The target is a bacterial thioredoxin: MTAFVTEIENNQFDQQVLQQTKPVIVDFWAPWCGPCKAMAPAFASLAEAYQNQMIFTKCDVDINTTVAERYGIKSIPTLMIFQGGTPINSITGMVSQSVLEEAIQKALAGEASPAPFIVN

The starting binder is a nanobody: QLQLVESGGGLVQPGGSLRLSCEASGFNVRENALGWYRQAPGKQRELVAYITPEGSTNYADSVKGRFTISRDNAKNTVYLQMNSLRPEDTAIYYCAKLLWVGLRPQPSYWGKGTPVTVSS

A model of the two together, with the target as the first chain:
């Protein structure tokens, strides 16, 4: 866990994600997932850089099965950006820091779009 | 809460057949990849077969032509038909819900297993 990324549990999801006024990005991951762990440093770096504009969270899908099923998580890593209680963008698969930053910047600019780029 | 309950294991003579069942709760088998794994005494758990939401199947070489994975979406159940059983098929058989990491499905949630013994 990094200082700027909050771990989310099933019972905290509504309060920490859906009820926030700032945009929230959720990293759906699992401890056994190599690509998830490889992406974690980039996610943590962006969490520090954007700490005042966006809330960065992670959600272990092996533990938080109710939330994972609610949002239909079929693959990991999956990054999902929420604004005003609704998902406005998602990214499936491992992506570079620059692709992730572009998605963050679009969300901060008020743009809602489907995943702009999917990398396997 | 997610649950996978295996049944149908037992004692069978070489050359015999068994059908294993895996009933799922908390998610739909129609929308998920599911697999059968087995663990013989003193060995690591190994993939036997999996089925995708699209209905595609994959088999370990050791069971091709003898085992068939299938599903019944209305009963939310996945099956493993095991024919021409051999003593080396003796193992605990586990059902697993799979998640995609890139192009490879990985077990993320396990049943408790059902034992199969093949002996004269």
């Amino acid at each position: 866990m990094t200082a700027f990324v909050t771990e989310i549990e099933n019972n905290q999801f509504d309060q920490q994600v859906l009820q926030q006024t700032k945009p929230v990005i959720v990293d759906f991951w699992a401890p056994w997932c190599g690509p998830c762990k490889a992406m974690a440093p980039a996610f943590a770096s962006l969490a520090e850089a954007y700490q005042n504009q966006m809330i960065f969270t992670k959600c272990d899908v092996d533990i938080n099965t109710t939330v994972a099923e609610r949002y239909g998580i079929k693959s990991i890593p999956t990054l999902m950006i929420f604004q005003g209680g609704t998902p406005i963008n998602s990214i499936t698969g491992m992506v570079s820091q620059s692709v992730l930053e572009e998605a963050i910047q679009k969300a901060l600019a008020g743009e809602a779009s489907p995943a702009p780029f999917i990398v396997n | 809460q997610l649950q996978l309950v295996e049944s149908g294991g037992g004692l069978v003579q070489p050359g015999g057949s068994l059908r294993l069942s895996c009933e799922a709760s908390g998610f739909n088998v129609r929308e998920n990849a599911l697999g059968w794994y087995r663990q013989a005494p003193g060995k690591q758990r190994e993939l036997v077969a999996y089925i995708t939401p699209e209905g595609s199947t994959n088999y370990a070489d050791s069971v091709k032509g003898r085992f068939t994975i299938s599903r019944d979406n209305a009963k939310n159940t996945v099956y493993l038909q095991m024919n021409s059983l051999r003593p080396e098929d003796t193992a605990i058989y586990y059902c697993a819900k799979l998640l995609w990491v890139g192009l490879r499905p990985q077990p993320s949630y396990w049943g408790k297993g059902t034992p199969v013994t093949v002996s004269s």

The site takes in the target's Trp32, Cys33 and Pro35, the loop from Lys74 to Ile76, and the helix residues Thr65 and Glu69. The nanobody's CDR3 loop lies against the first two patches, while CDR1 reaches Glu69 and Lys74. Numbering is sequential along each chain, with no antibody scheme. All structures and outcomes are computed rather than measured, by comparing predicted interfaces. Each variant is one mutation of the working design, the best binder so far, and is judged against it.

Is Glu31Tyr, in CDR1, likely to be harmful to binding?

Result: Yes, it is predicted to be very harmful. The binder's Glu31 only grazes the target's Lys74, yet with tyrosine there the nanobody cannot be placed reliably. Losing a negative charge near the lysine may matter, but so faint a contact hardly explains the drop.

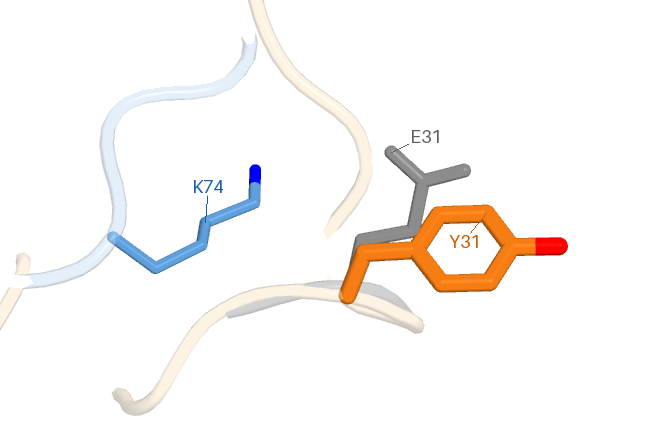
Glu31Tyr near target Lys74, with the variant laid onto the earlier pose, the old side chain in gray, the new one in orange and the target's residues in blue. Dashes in these pictures mark polar contacts in a single prediction; some don't hold up in repeat predictions, and the text doesn't count them.

Is the nanobody a worse binder after Trp100Met, in CDR3, than the working design is?

Result: Yes, it is predicted to bind worse. The binder's Trp100 makes backbone-to-backbone hydrogen bonds with the target's Lys74 and Ile76 and rests against Ser75. Methionine has the same backbone but yields no dependable pose, which suggests that the broad, rigid ring helps hold this pairing in place.

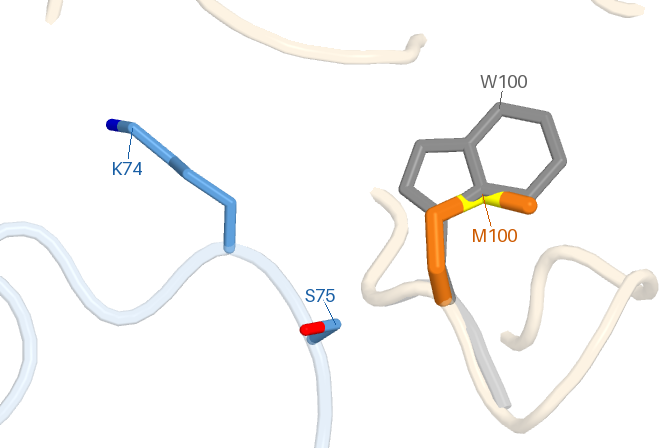
Trp100Met beside the target's Lys74 and Ser75.

After Phe27Tyr, in CDR1, how well does the nanobody bind?

Result: Less well than before, by the prediction. The binder's Phe27 lies against the target's Glu69. Tyrosine adds only a hydroxyl, but the fit becomes uncertain, perhaps because that polar group finds neither room nor a partner.

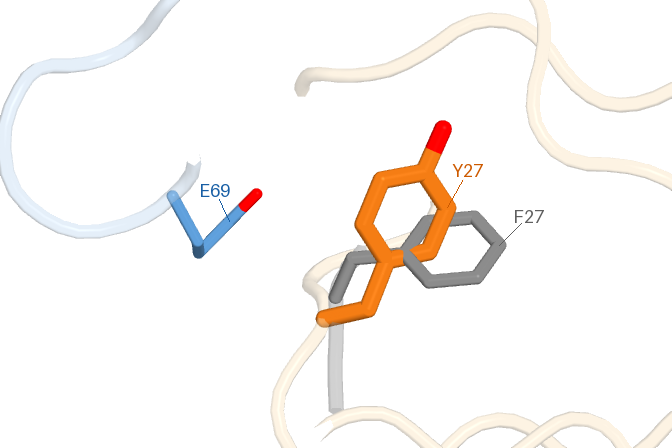
Phe27Tyr beside the target's Glu69.

True or false: Trp100Gln, in CDR3, would cost the nanobody some of its binding.

Result: True, predicted binding is lost. A flexible, polar amide replaces the ring that covers the target's Ser75, and no clear pose emerges. As with methionine, a slimmer side chain seems to give the neighboring backbone bonds too little support.

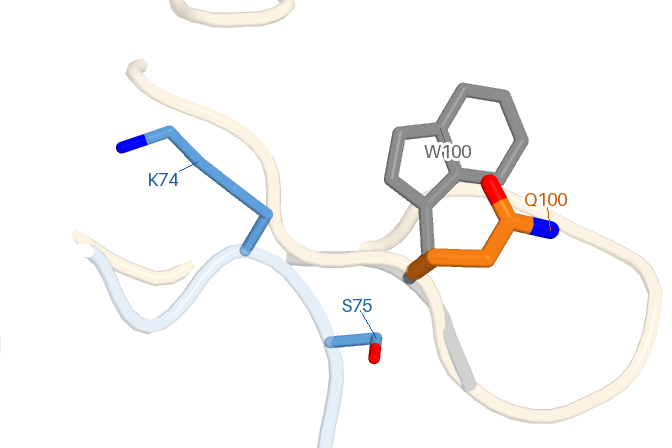
Trp100Gln with the target's Lys74 and Ser75.

Does Pro107Trp, in CDR3, cost us anything in binding?

Result: Yes, a large loss is predicted. The binder's Pro107 only brushes the target's Trp32, and the variant has no settled placement. Proline restricts the backbone, so it may be shaping CDR3, or tryptophan may simply be too bulky here.

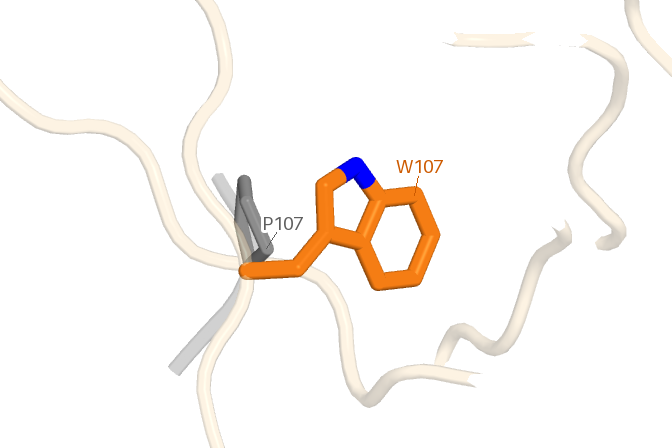
Pro107Trp laid onto the earlier pose, with no target residue close enough to draw.

Is Asn32Gly, in CDR1, likely to harm binding?

Result: Yes, the computed harm is large. The binder's Asn32 sits against the target's Lys74 and hydrogen-bonds to it. Glycine has no side chain to offer and loosens the backbone, either of which could explain why the complex becomes poorly defined.

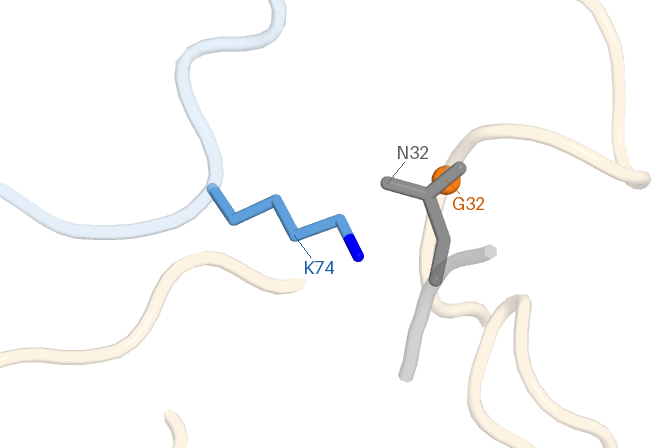
Asn32Gly beside the target's Lys74.

Does Pro53Ser, in CDR2, make a worse binder than the working design?

Result: No, it is predicted to bind better, and it becomes the working design. Neither proline nor serine keeps a steady contact with the target at this stage, so contacts do not explain the gain. Serine may let CDR2 relax into a more suitable shape.

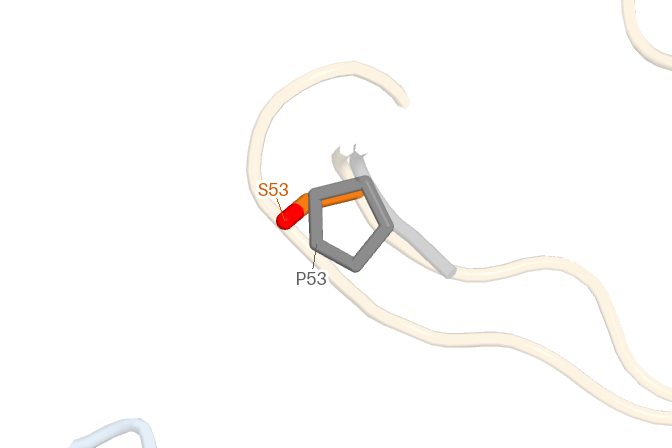
Pro53Ser, with no target residue near enough to show.

With Ser53 in place, how well does the nanobody bind after Trp100Met?

Result: Far less well than before, according to the prediction. Trp100 still pairs with the backbone of the target's Lys74 and Ile76 and leans on Ser75, and methionine again leaves the pose unresolved. The ring appears no more dispensable after the CDR2 change.

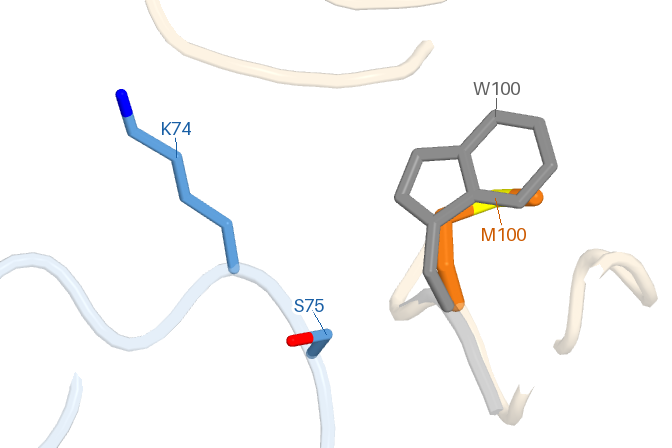
Trp100Met in the Ser53 design, with the target's Lys74 and Ser75.

True or false: Glu31Tyr would cost the Ser53 design some of its binding.

Result: False; it gains predicted binding and is carried forward. Where Glu31 skims the target's Lys74, Tyr31 packs against Glu69, and nearby contacts rearrange. The binder's Gly26 and Asn28 gain backbone hydrogen bonds to the target's Thr65 and Glu69 respectively, and its Phe27 moves from Glu69 to Thr65. In exchange, the binder's Asn32 loses its hydrogen bond to Lys74, and its Lys97 loses a salt bridge to Glu69. The same mutation fares badly alongside Pro53, so serine may be what allows this arrangement.

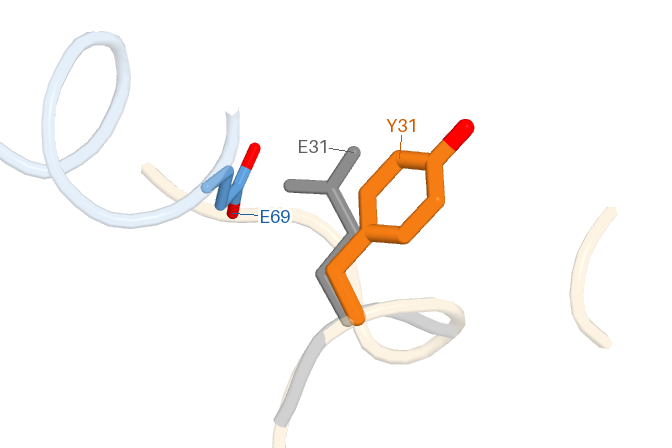
Glu31Tyr beside the target's Glu69, with the old binder laid onto the new pose.

Does Ser108Met, in CDR3, cost us any binding?

Result: Yes, much of the predicted binding is lost. In the working design, Ser108 touches the target's Trp32 and hydrogen-bonds to its Asp62. Methionine is longer and lacks the hydroxyl, so crowding or the missing bond could be why no trustworthy pose remains.

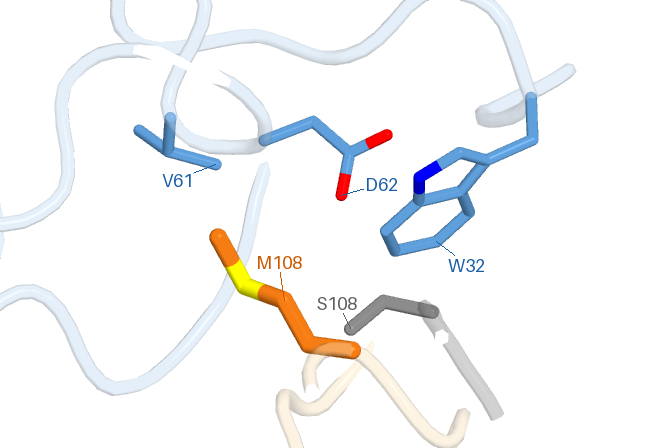
Ser108Met among the target's Trp32, Val61 and Asp62.

Is Ser108Val, at the same position, likely to be harmful?

Result: Yes, it is expected to be very harmful. Valine is much nearer serine in size, yet the placement is again unreliable. Neither replacement can hydrogen-bond through its side chain to the target's Asp62, which points to a need for something both small and polar.

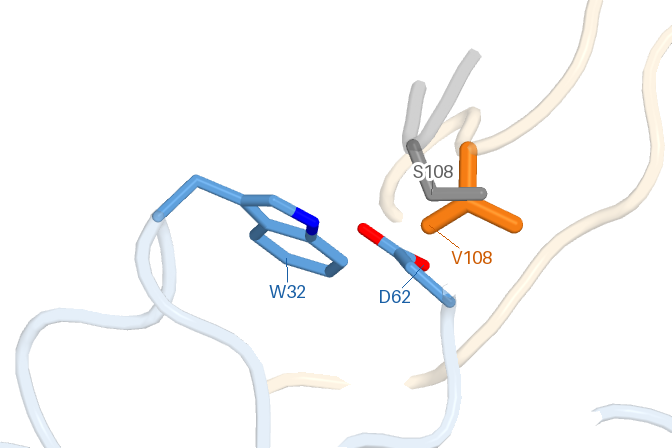
Ser108Val with the target's Trp32 and Asp62.

Is the nanobody a worse binder after Leu99Phe, in CDR3?

Result: Yes, it is modelled as binding far worse. The binder's Leu99 fits against the target's Trp32 and Lys74, whereas phenylalanine gives no convincing fit. Both are hydrophobic, so the likely trouble is shape, with a large flat ring replacing a compact branched chain.

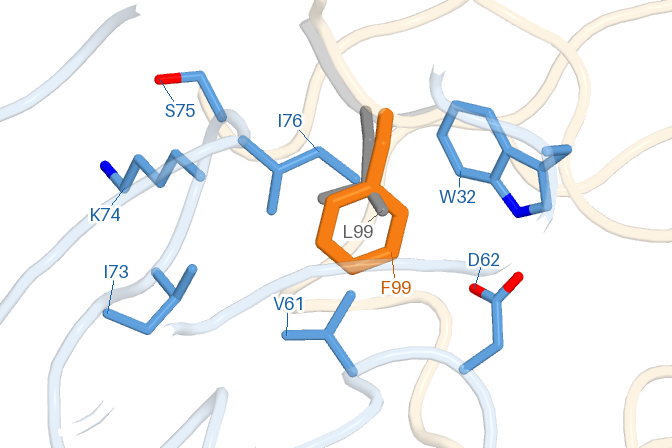
Leu99Phe amid the target's Trp32, Val61, Asp62 and Ile73 to Ile76.

After Asn28Arg, in CDR1, how well does the nanobody bind?

Result: About as well as before in the prediction, and the working design keeps asparagine. Arginine retains the backbone hydrogen bond to the target's Glu69 but gives up asparagine's side-chain bond and packing there. The backbone bond may be what counts, or a positive charge near the glutamate may offset the loss.

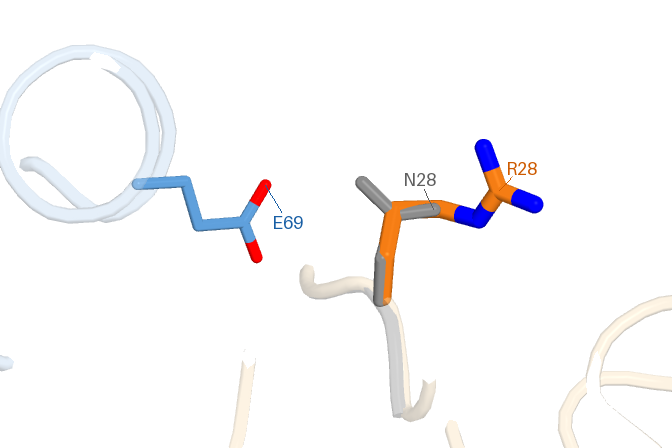
Asn28Arg beside the target's Glu69.

True or false: Trp100Leu, in CDR3, would cost the nanobody some binding.

Result: True, and the computed loss is large. Tryptophan's hold on the target's Lys74 to Ile76 stretch gives way to an uncertain pose. With methionine, glutamine and leucine all falling short, the size and flatness of the ring seem to matter more than hydrophobicity alone.

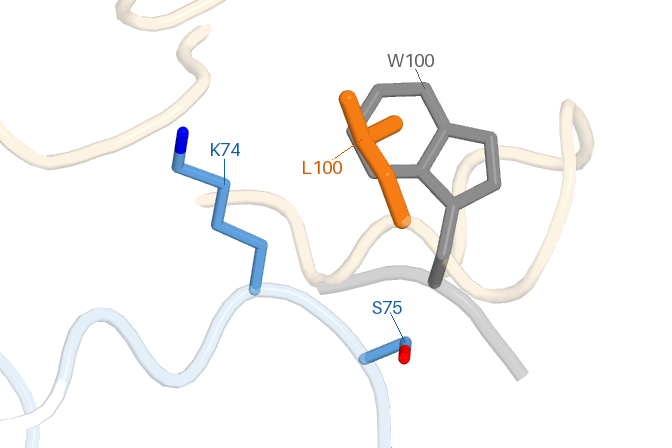
Trp100Leu laid onto the earlier pose, with the target's Lys74 and Ser75.

Does Lys97Pro, at the base of CDR3, cost us anything?

Result: Yes, predicted binding falls sharply. The binder's Lys97 now forms a salt bridge with the target's Asp62, and with proline the nanobody finds no definite position. Proline removes the charge and may also distort the strand entering CDR3; this variant cannot separate the two effects.

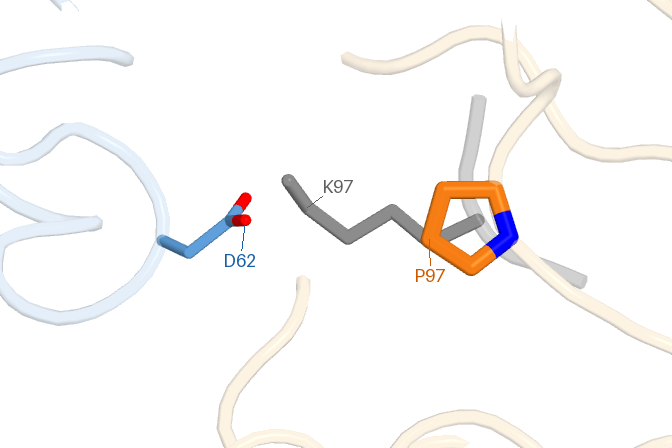
Lys97Pro laid onto the earlier pose, with the target's Asp62.

Is Tyr31Asp, in CDR1, likely to be harmful to binding?

Result: Yes, it is predicted to be harmful. Tyr31 rests on the target's Glu69, while aspartate scarcely reaches Lys74. The binder's Phe27, Asn32 and Lys97 return to their starting contacts, and its Gly26 and Asn28 lose their backbone bonds to the helix. Both acidic residues tried at position 31 thus go with the older arrangement, possibly because Glu69 repels them.

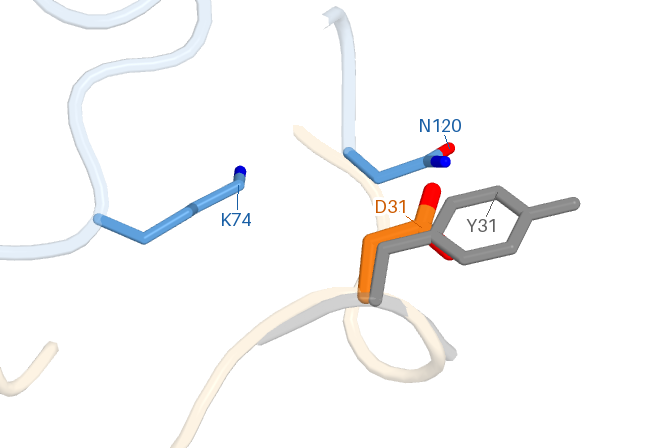
Tyr31Asp with the target's Lys74 and Asn120, the old binder laid onto the new pose.

Is the nanobody a worse binder after Leu103Gly, in CDR3, than the working design is?

Result: No, it is predicted to bind far better, and the mutation is kept. Neither residue at position 103 has a lasting contact with the target, but the binder's Val101 regains the packing against target Ile76 that it has in the starting design. Glycine may let the loop turn more easily and seat its neighbors.

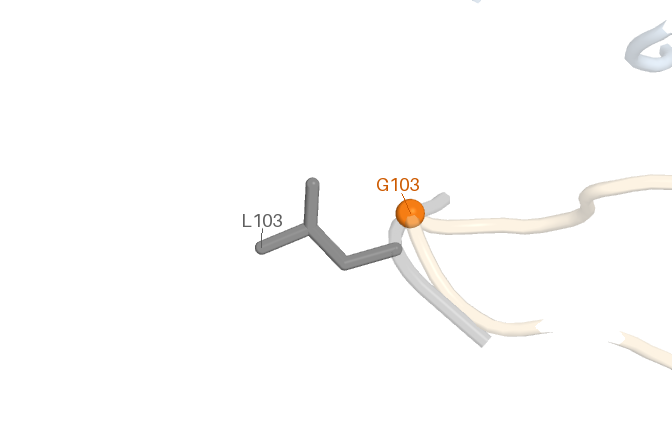
Leu103Gly, with no target residue within drawing distance.

The best design overall carries Glu31Tyr, Pro53Ser and Leu103Gly, and is predicted to bind far better than the start, with a confidently modelled interface: QLQLVESGGGLVQPGGSLRLSCEASGFNVRYNALGWYRQAPGKQRELVAYITSEGSTNYADSVKGRFTISRDNAKNTVYLQMNSLRPEDTAIYYCAKLLWVGGRPQPSYWGKGTPVTVSS

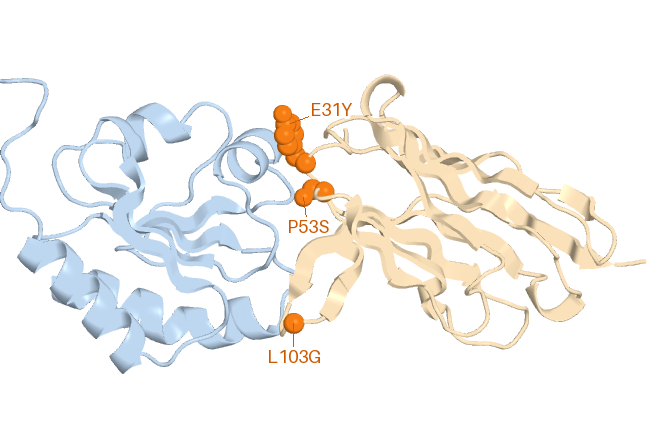
The whole final complex, with the target in pale blue, the binder in pale orange and the side chains changed by Glu31Tyr, Pro53Ser and Leu103Gly as orange spheres.

Against this thioredoxin, the predictions favor a CDR3 that pairs its backbone with the target's Lys74 and Ile76, with tryptophan at binder position 100 lying over Ser75. On either side, the binder's compact Leu99 and Val101 meet the target's Trp32, with Val101 also reaching Cys33, Pro35 and Ile76. The binder's Gln106 and Ser108 touch that same tryptophan. Small, polar serine is preferred at 108 and lysine at 97, although their bonds to target Asp62 are not seen in the final complex.

In CDR1, the predictions favor backbone hydrogen bonds from positions 26 and 28 to the target's Thr65 and Glu69, with tyrosine at 31 and asparagine at 32 also engaging Glu69. Position 28 accepts asparagine or arginine. The tyrosine helps only once position 53 is serine, which in the final complex hydrogen-bonds to target Lys74. Glycine at 103 and proline at 107 are also favored, probably for loop shape.

In the binder, the predictions argue against smaller side chains at 100, phenylalanine at 99, nonpolar residues at 108, tryptophan at 107, proline at 97 and, once Ser53 is present, an acidic residue at 31. Tyrosine at 27 and glycine at 32 are disfavored too, at least in the starting design.